A lone tyrosine is the only aromatic residue in this binding site, where it lies in a loop near aliphatic and charged side chains. The target is a transcriptional repressor from Alphaproteobacteria, possibly just one domain of it, and the binder is a nanobody. Every structure and outcome here reflects a computed picture of the interface rather than an experiment.

Target sequence: MNLINLENASKKDLDIILNDCGWRQTKQRVVLLKTIFNGIDKHFSVNSIEQVLKDNGSFFSYTTLFENLNTLTDKGYLKRLTCDKRYFYDTNTSDHIHVFNEDENKIYDYEEYKIIHKDLPIPACLDLLKEYSLVINLKKK

Starting nanobody: EVQLVESGGGLVQTGDSLRLSCAASGSDYPFVSMAWFRQAPGKQRELVARVILLTQTDYADFAKVRFTISRDTAKQTVYLQMSSLRPEDTAVYYCAVRQGGTDYWGQGTQVTVSS

The two are predicted to dock like this:
């Protein structure tokens, strides 16, 4: 059972996270943490978060961003998902099932995907595996 | 070295309340997460409640109404207030904390609820 499942972070929370990661407080890292733990978005890739940061006026090299995300993963703040040779990150670090849709290049929580795609015949036996970390890959047609 | 000292367990009657305490030491900054888990005989250890960072709380479904978790950051202590106890709540209750990517566990305190 993961002891961290953080959706949102206050300013005082950021100080604790920075110390726990061994990071000095910098403007870039504060913006990074606020962007990741915004209370709304749960999944992202390196490319998607890079674009969000850029749109907000913060610029990270891909390598620096990847290293920071992996440090957060190593400390347990993020869960890294590997699907189709790509990395996705999830702020919900509990075990749960994901669906990767190749046509959309997007990862979903299984429970949300069932609601959005009611017509897709997904086996009901997957509900028995909710406490496992699985990724269902829906290949391109 | 991180050390955890649990207290407050015991034998109580159905409907009683108990307050568990866990004093944690060995860190220069607040523990990232402080939590209570429980394990009944023959069952898997399960989360009861946790405090993430300073204020974010998360509860198991069975605990949402009857139990309250809180922390005192100055004392590095986490509490579990248990109300309306039932025989089903009989278990060893474990304190857990996270720091530096590592989870630390207490030795547990027994809670027994008689009918």
């Amino acid at each position: 059972m993961n002891l961290i499942n953080l959706e949102n972070a206050s300013k005082k929370d950021l100080d604790i996270i920075l110390n726990d990661c061994g990071w000095r407080q910098t403007k870039q890292r504060v913006v990074l943490l606020k962007t990741i733990f915004n209370g709304i978005d749960k999944h992202f890739s390196v490319n998607s978060i890079e674009q969000v940061l850029k749109d907000n006026g913060s610029f990270f090299s891909y390598t620096t961003l990847f290293e920071n995300l992996n440090t957060l993963t190593d400390k347990g703040y993020l869960k890294r998902l590997t699907c189709d040779k790509r990395y996705f990150y999830d702020t919900n670090t509990s075990d749960h099932i994901h669906v990767f849709n190749e046509d959309e290049n997007k990862i979903y929580d299984y429970e949300e995907y069932k609601i959005i795609h009611k017509d897709l015949p997904i086996p009901a036996c997957l509900d028995l595996l909710k406490e496992y970390s699985l990724v269902i890959n829906l290949k391109k047609k | 070295e991180v050390q955890l000292v649990e207290s407050g367990g015991g034998l109580v009657q159905t409907g009683d309340s108990l307050r568990l305490s866990c004093a944690a030491s060995g860190s220069d900054y607040p523990f990232v997460s402080m939590a209570w888990f429980r394990q009944a005989p023959g069952k898997q250890r399960e989360l009861v409640a946790r405090v993430i960072l300073l204020t974010q709380t998360d509860y198991a479904d069975f605990a949402k109404v009857r139990f309250t978790i809180s922390r005192d950051t100055a004392k590095q202590t986490v509490y579990l207030q248990m109300s309306s106890l039932r025989p089903e709540d009989t278990a060893v209750y474990y304190c857990a904390v996270r720091q530096g990517g590592t989870d630390y566990w207490g030795q547990g305190t027994q809670v027994t609820v008689s009918s």

Numbering runs sequentially along each chain. Initially, the binder's CDR1 lies against target Ile4, Ile16, Asp20 and Tyr77, its CDR2 meets the helix carrying Asp13, and its CDR3 reaches Leu3, Ile4 and Asp20. Substitutions are always in the binder, and each variant is compared with the reference, the best design up to that point.

## Variant 1

The Tyr29Arg, Arg98Tyr, Gly100His variant is predicted to bind more tightly than the starting design, and becomes the reference. The pose shifts. Arg29 turns a hydrogen bond with target Asp20 into a salt bridge and bonds to the Lys75 backbone, despite that lysine's nearby positive charge. Position 98 leaves target Leu3 and Ile4 to rest on Asn2 and hydrogen-bond to Thr93 and the Ser94 backbone. Position 100 trades its bond to Asp20 for one to the Lys75 backbone. The individual contributions cannot be separated.

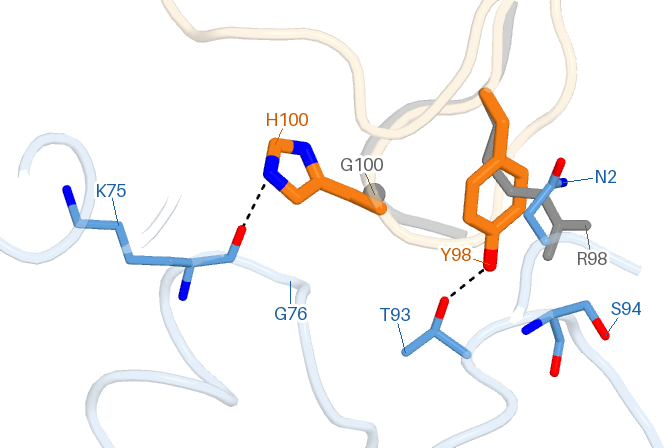
Arg98Tyr and Gly100His near target Asn2, Lys75, Thr93 and Ser94, with the old binder laid onto the new pose, old side chains gray, new ones orange and target residues blue. Dashes in these pictures mark polar contacts in a single prediction; the description keeps to bonds found in a majority of the models.

## Variant 2

For Pro30Lys, Val32Ile and Ile52Tyr, the computed verdict is a large loss. No reliable pose emerges. In the reference, Pro30 rests on target Ile16 and Asp20, while Val32 and Ile52 share Ile4. A long cation or a bulky ring may fit poorly on this largely nonpolar surface.

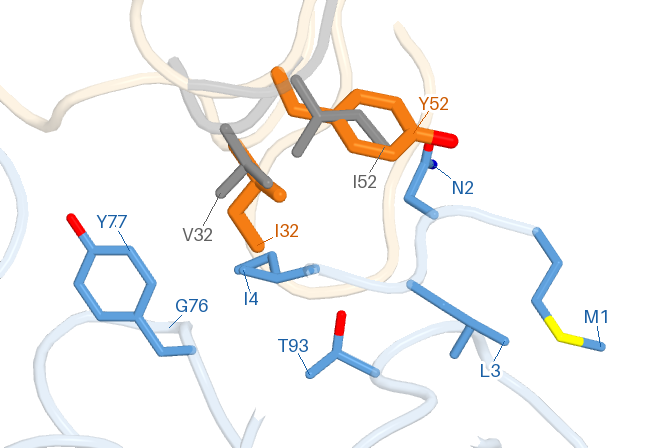
Ile52Tyr and Val32Ile near target Asn2, Ile4 and Tyr77.

## Variant 3

If the binder acquires Arg29Gln, Leu54Phe and Gln56Pro, the complex is expected to be far less stable. Its geometry is uncertain, but glutamine cannot keep the salt bridge to target Asp20, and proline cannot reproduce Gln56's hydrogen bonds to the Leu3 and Asn5 backbone. Phenylalanine also adds bulk where Leu54 meets target Lys12.

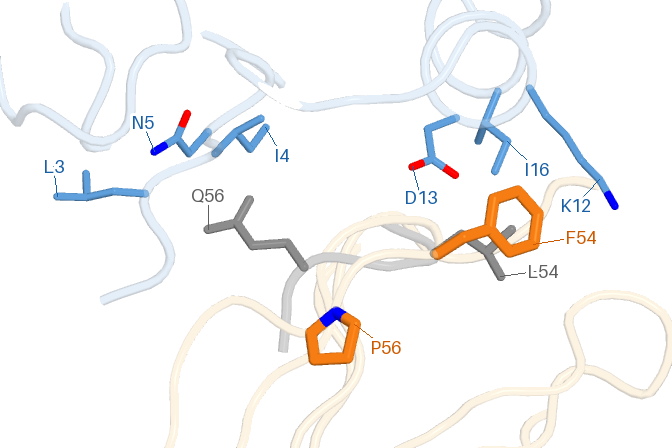
Leu54Phe and Gln56Pro near target Leu3, Asn5, Lys12 and Asp13.

## Variant 4

With Pro30Val, Tyr98Phe and Gly101Asp, predicted binding deteriorates. Phe98 still touches target Asn2 but, lacking a hydroxyl, loses the bonds to Thr93 and Ser94. Val30 keeps target Ile16 and lets go of Asp20, and Asp101 finds no lasting partner. The missing hydroxyl is one plausible cause.

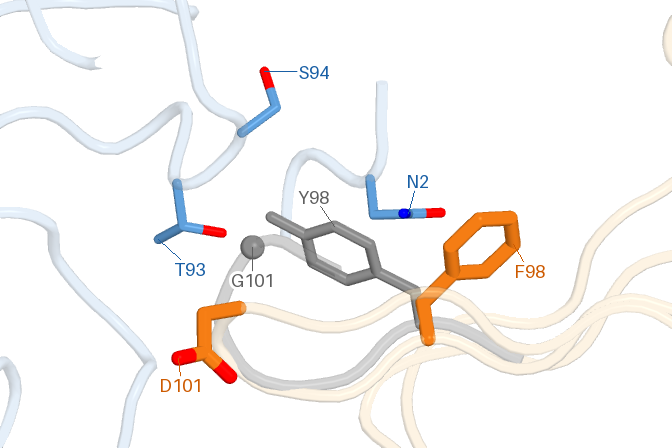
Tyr98Phe and Gly101Asp near target Asn2, Thr93 and Ser94.

## Variant 5

The Leu53Phe, Leu54Val variant is predicted to bind much less tightly. Phe53 retains target Asp13, Ile16 and Ile17 and adds Ile4, Leu6 and Tyr77; Val54 keeps its contacts and adds Ile16. Binder Ile52 loses target Asn2, but the contacts hardly explain so large a decline. Touching more residues need not mean fitting better.

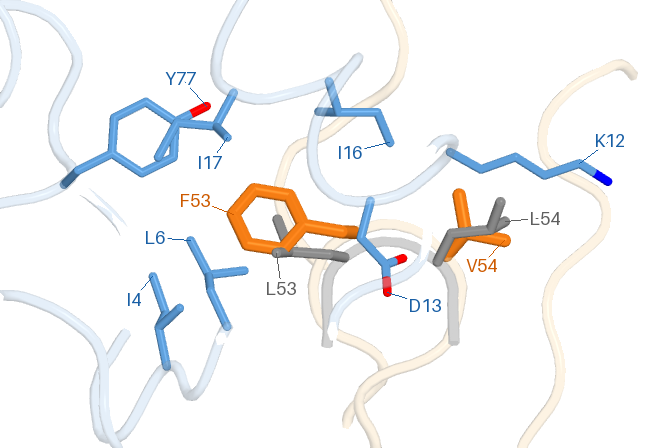
Leu53Phe and Leu54Val among target Ile4, Leu6, Asp13, Ile16, Ile17 and Tyr77.

## Variant 6

Pro30Asn, Val32Ser and Tyr98Gln together bring a large predicted loss. Asn30 only grazes target Ile16, Ser32 keeps Tyr77 but loses Ile4, and Gln98 holds none of the tyrosine's partners. These polar side chains probably cover the nonpolar surface poorly, and they supply no compensating hydrogen bonds.

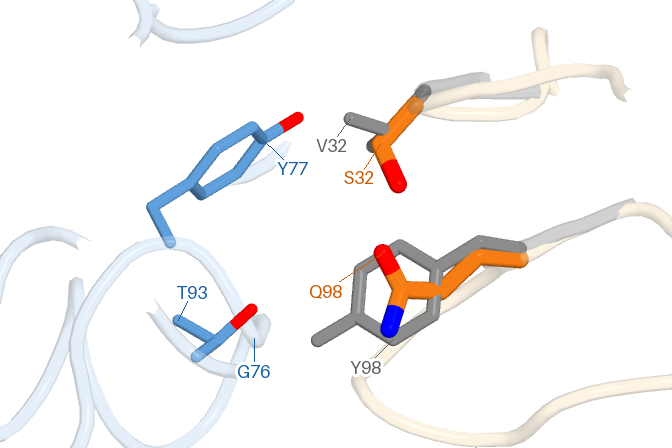
Tyr98Gln and Val32Ser near target Gly76, Tyr77 and Thr93, with the old binder laid onto the new pose.

## Variant 7

Given Thr55Trp, Gly101Asn and Asp103Glu, the modelled complex is much less stable. Trp55 lies against target Ala9 and Asp13 but forfeits threonine's side-chain and backbone hydrogen bonds to Asp13. Binder Leu53 slips from Asp13 and Ile16 toward Ile4, and Leu54 leaves Lys12. Positions 101 and 103 make little contact before or after, which suggests that the indole unseats CDR2.

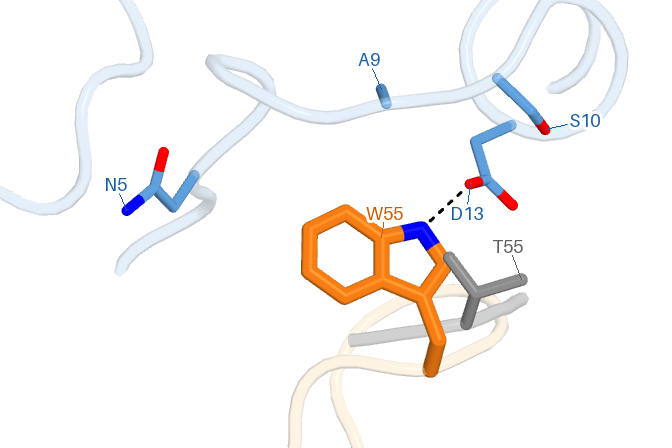
Thr55Trp near target Ala9, Ser10 and Asp13.

## Variant 8

For the Leu53Pro, Gln56Glu, Gly101Asp variant, binding is predicted to weaken sharply. The binder cannot be placed with confidence. Proline could distort CDR2 and shorten its reach to target Ile16 and Ile17, while glutamate lacks the amide donor that Gln56 can offer the target backbone.

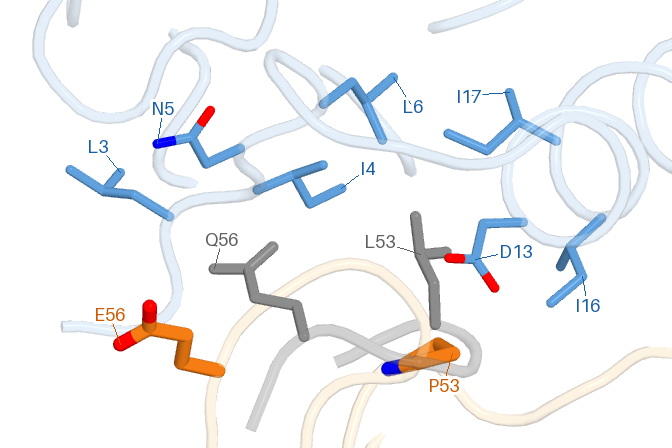
Leu53Pro and Gln56Glu near target Leu3, Asn5, Ile16 and Ile17.

## Variant 9

The Ser33Ala, Tyr98Trp variant is expected to bind less tightly. Ala33 cannot keep serine's hydrogen bond to target Asn2, and Trp98 merely brushes Asn2 while losing Thr93 and Ser94. Binder Ile52 and Gln56 also shed contacts along the target's N-terminal segment, so the two hydroxyls may help hold this region in register.

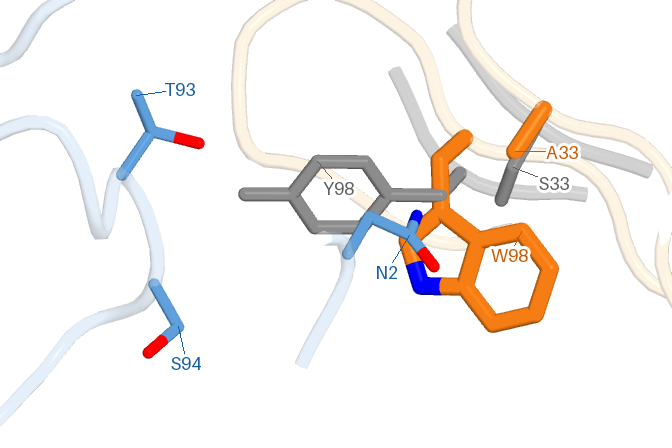
Tyr98Trp and Ser33Ala near target Asn2, Thr93 and Ser94.

## Variant 10

For Leu53Ile, Leu54Tyr and Thr55Ala, the prediction is a large loss. No dependable arrangement is found. In the reference, all three positions meet target Asp13. Alanine removes a hydroxyl that bonds to it, and altered branching and bulk next door may disturb the fit against the helix.

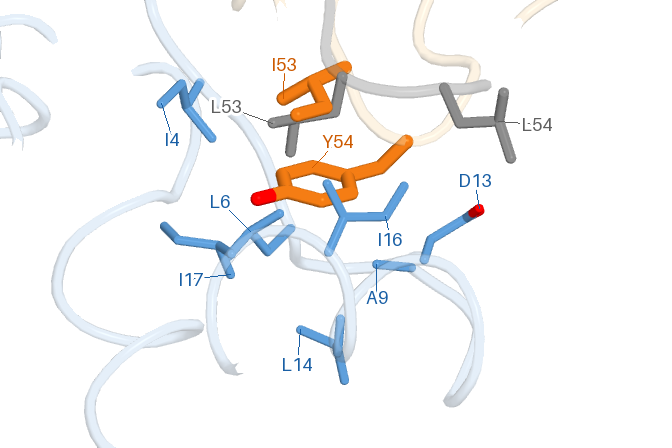
Leu54Tyr and Leu53Ile near target Asp13, Ile16 and Ile17.

## Variant 11

Should the binder take on Leu53Tyr, Gln56Leu and His100Ala, the complex is predicted to be far less stable. Tyr53 adds target Leu6, but Leu56 exchanges hydrogen bonds to Leu3 and Asn5 for packing on Leu6, Asn8 and Ala9. Ala100 rests on target Gly76 and Tyr77 without the bond to Lys75. Binder Gly101 gains a backbone bond to Gly76, while Ser33 loses its bond to Asn2 and Ile52 its packing there. The new contacts apparently cannot replace the old.

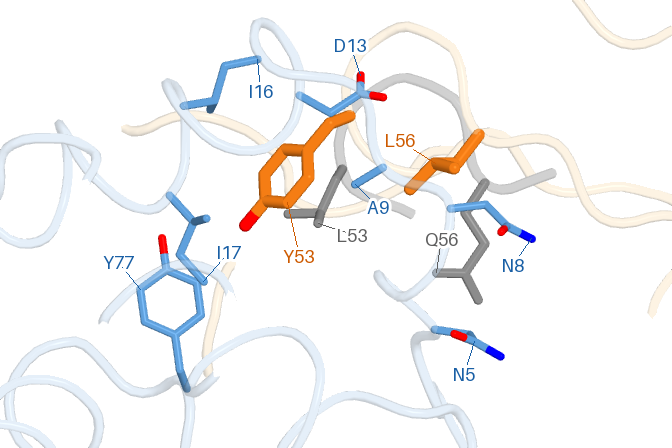
Leu53Tyr and Gln56Leu near target Asn5, Asn8, Ala9 and Ile16.

## Variant 12

With Ser33Ile, Arg50Asp and Gly101Ser, modelled binding deteriorates greatly. The pose is unresolved. Isoleucine removes the hydroxyl that bonds to target Asn2, and aspartate reverses the charge of a residue that lightly touches Met1 and Asn2. Either might disrupt recognition of the target's N-terminus.

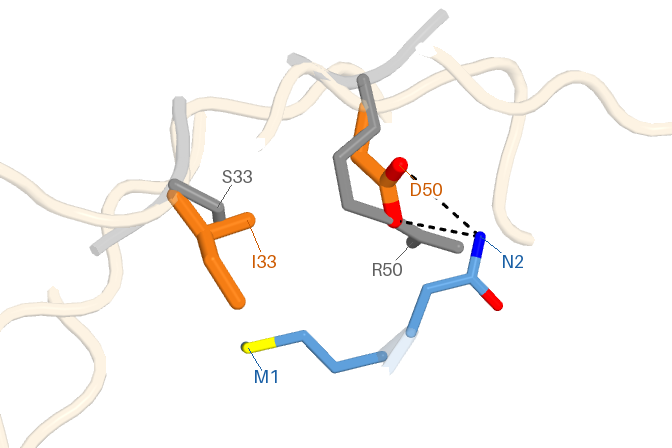
Arg50Asp and Ser33Ile near target Met1 and Asn2.

## Variant 13

The Val32Ile, Leu54Gln variant is predicted to bind more tightly, and becomes the reference. Ile32 still lies on target Ile4 and Tyr77, and Gln54 retains both the Lys12 contact and the backbone bond to Asp13. The unchanged partners leave the gain unexplained, although isoleucine may fill space better and glutamine may suit the charged surroundings. Val32Ile also appears in variant 2, so that loss probably depends on its companions.

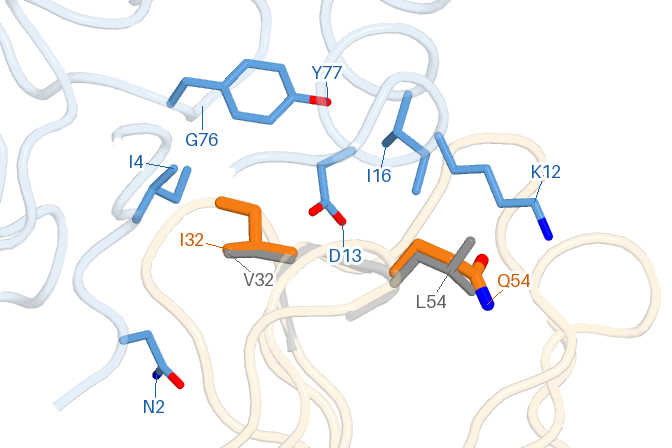
Leu54Gln and Val32Ile near target Ile4, Lys12, Asp13 and Tyr77.

## Variant 14

Ile32Pro, Ile52Gly and Tyr98Arg give a large computed loss. No credible pose results. Proline and glycine remove much of the hydrocarbon covering target Ile4, and arginine replaces the phenol that reaches Thr93 and Ser94, so several supports probably weaken at once.

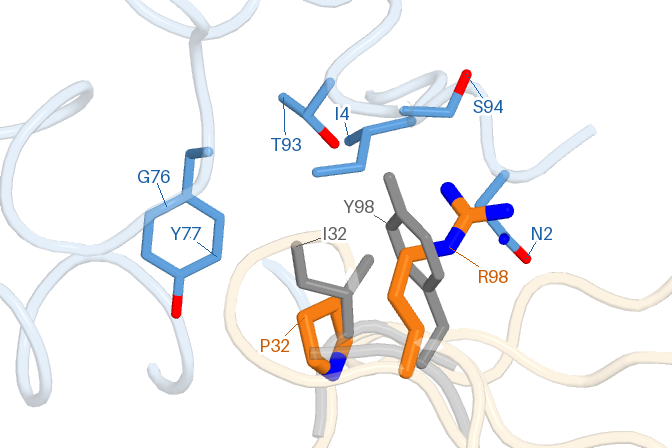
Tyr98Arg and Ile32Pro near target Ile4, Tyr77, Thr93 and Ser94, with the variant laid onto the earlier design's pose.

## Variant 15

Assuming the binder acquires Arg50Ser and Gly101Phe, the complex is expected to be less stable. In the current reference, Arg50 hydrogen-bonds to target Asn2 and the Met1 backbone; serine reaches neither. Phe101 gains packing on target Gly76, Leu78, Lys79 and Thr93, but binder Tyr98 loses its bond to Ser94. The added packing seems insufficient compensation.

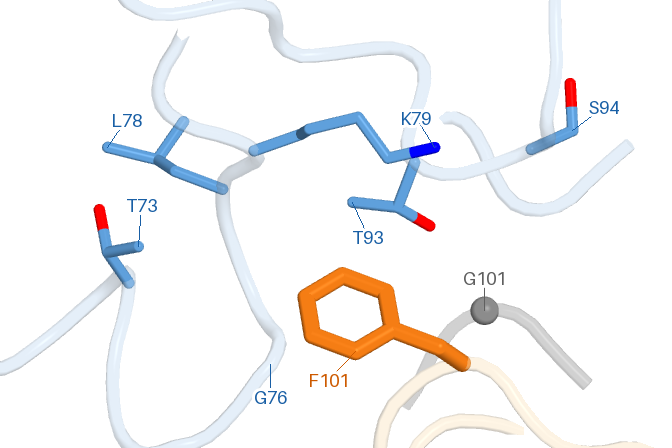
Gly101Phe near target Gly76, Leu78, Lys79 and Thr93.

## Variant 16

For the Arg29Gln, Ile32Leu, His100Val variant, predicted binding falls steeply. Gln29 loses target Asp20 and Lys75. His100, which in this reference bonds to the target's Asp74 backbone and lies on Lys75 and Gly76, gives way to a valine that only skims Gly76. Leu32 keeps its partners, but binder Pro30 leaves Ile16 and Ile52 leaves Ile4. New contacts from binder Thr55 to Ser10 and Tyr98 to Thr93 apparently cannot offset these losses.

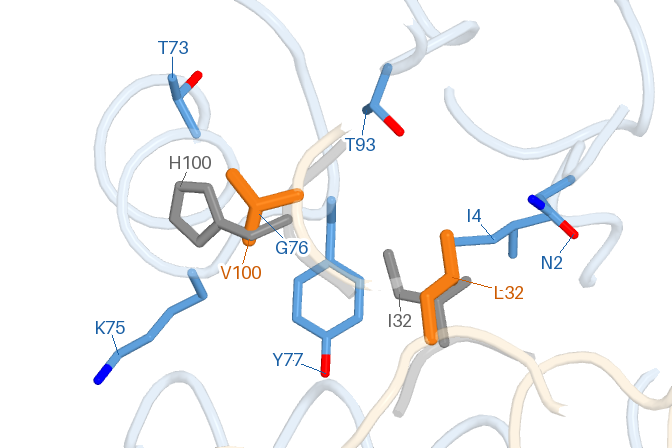
Ile32Leu and His100Val near target Ile4, Lys75, Gly76 and Tyr77.

## The resulting design

The best design is variant 13, carrying Tyr29Arg, Val32Ile, Leu54Gln, Arg98Tyr and Gly100His. It is predicted to bind far better than the starting nanobody, with a confidently modelled interface.

Final sequence: EVQLVESGGGLVQTGDSLRLSCAASGSDRPFISMAWFRQAPGKQRELVARVILQTQTDYADFAKVRFTISRDTAKQTVYLQMSSLRPEDTAVYYCAVYQHGTDYWGQGTQVTVSS

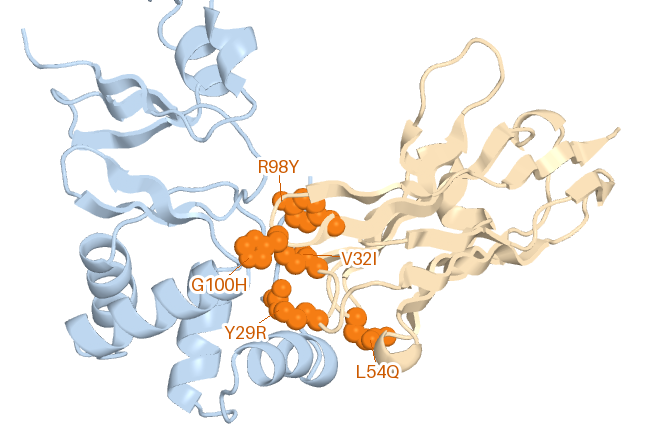
The whole final complex, with the target pale blue, the binder pale orange and side chains that differ from the start as orange spheres.

## What the target wants

The predictions favor aliphatic packing surrounded by well-placed polar groups, although grouped substitutions make each positional preference an inference. Binder Ile32 and Ile52 cover target Ile4, with Ile32 also meeting Tyr77, while Pro30 and Leu53 share Ile16 and Leu53 reaches Ile17.

Around this core, the favored binder offers Arg29 to target Asp20, Thr55's hydroxyl to Asp13, and Gln54 beside Lys12. Ser33, Arg50 and Gln56 hydrogen-bond to the target's N-terminal segment. Tyr98 links target Asn2 to Thr93 and Ser94, and His100 meets the backbone around Asp74 and Lys75.

The predictions argue against aromatic bulk at binder positions 52 to 55, new prolines in the contact loops, loss of the charge at 29, and removal of the hydroxyls at 33, 55 and 98. Position 101 shows no benefit from anything larger than glycine, and extra packing is not favored where it comes at the cost of established hydrogen bonds.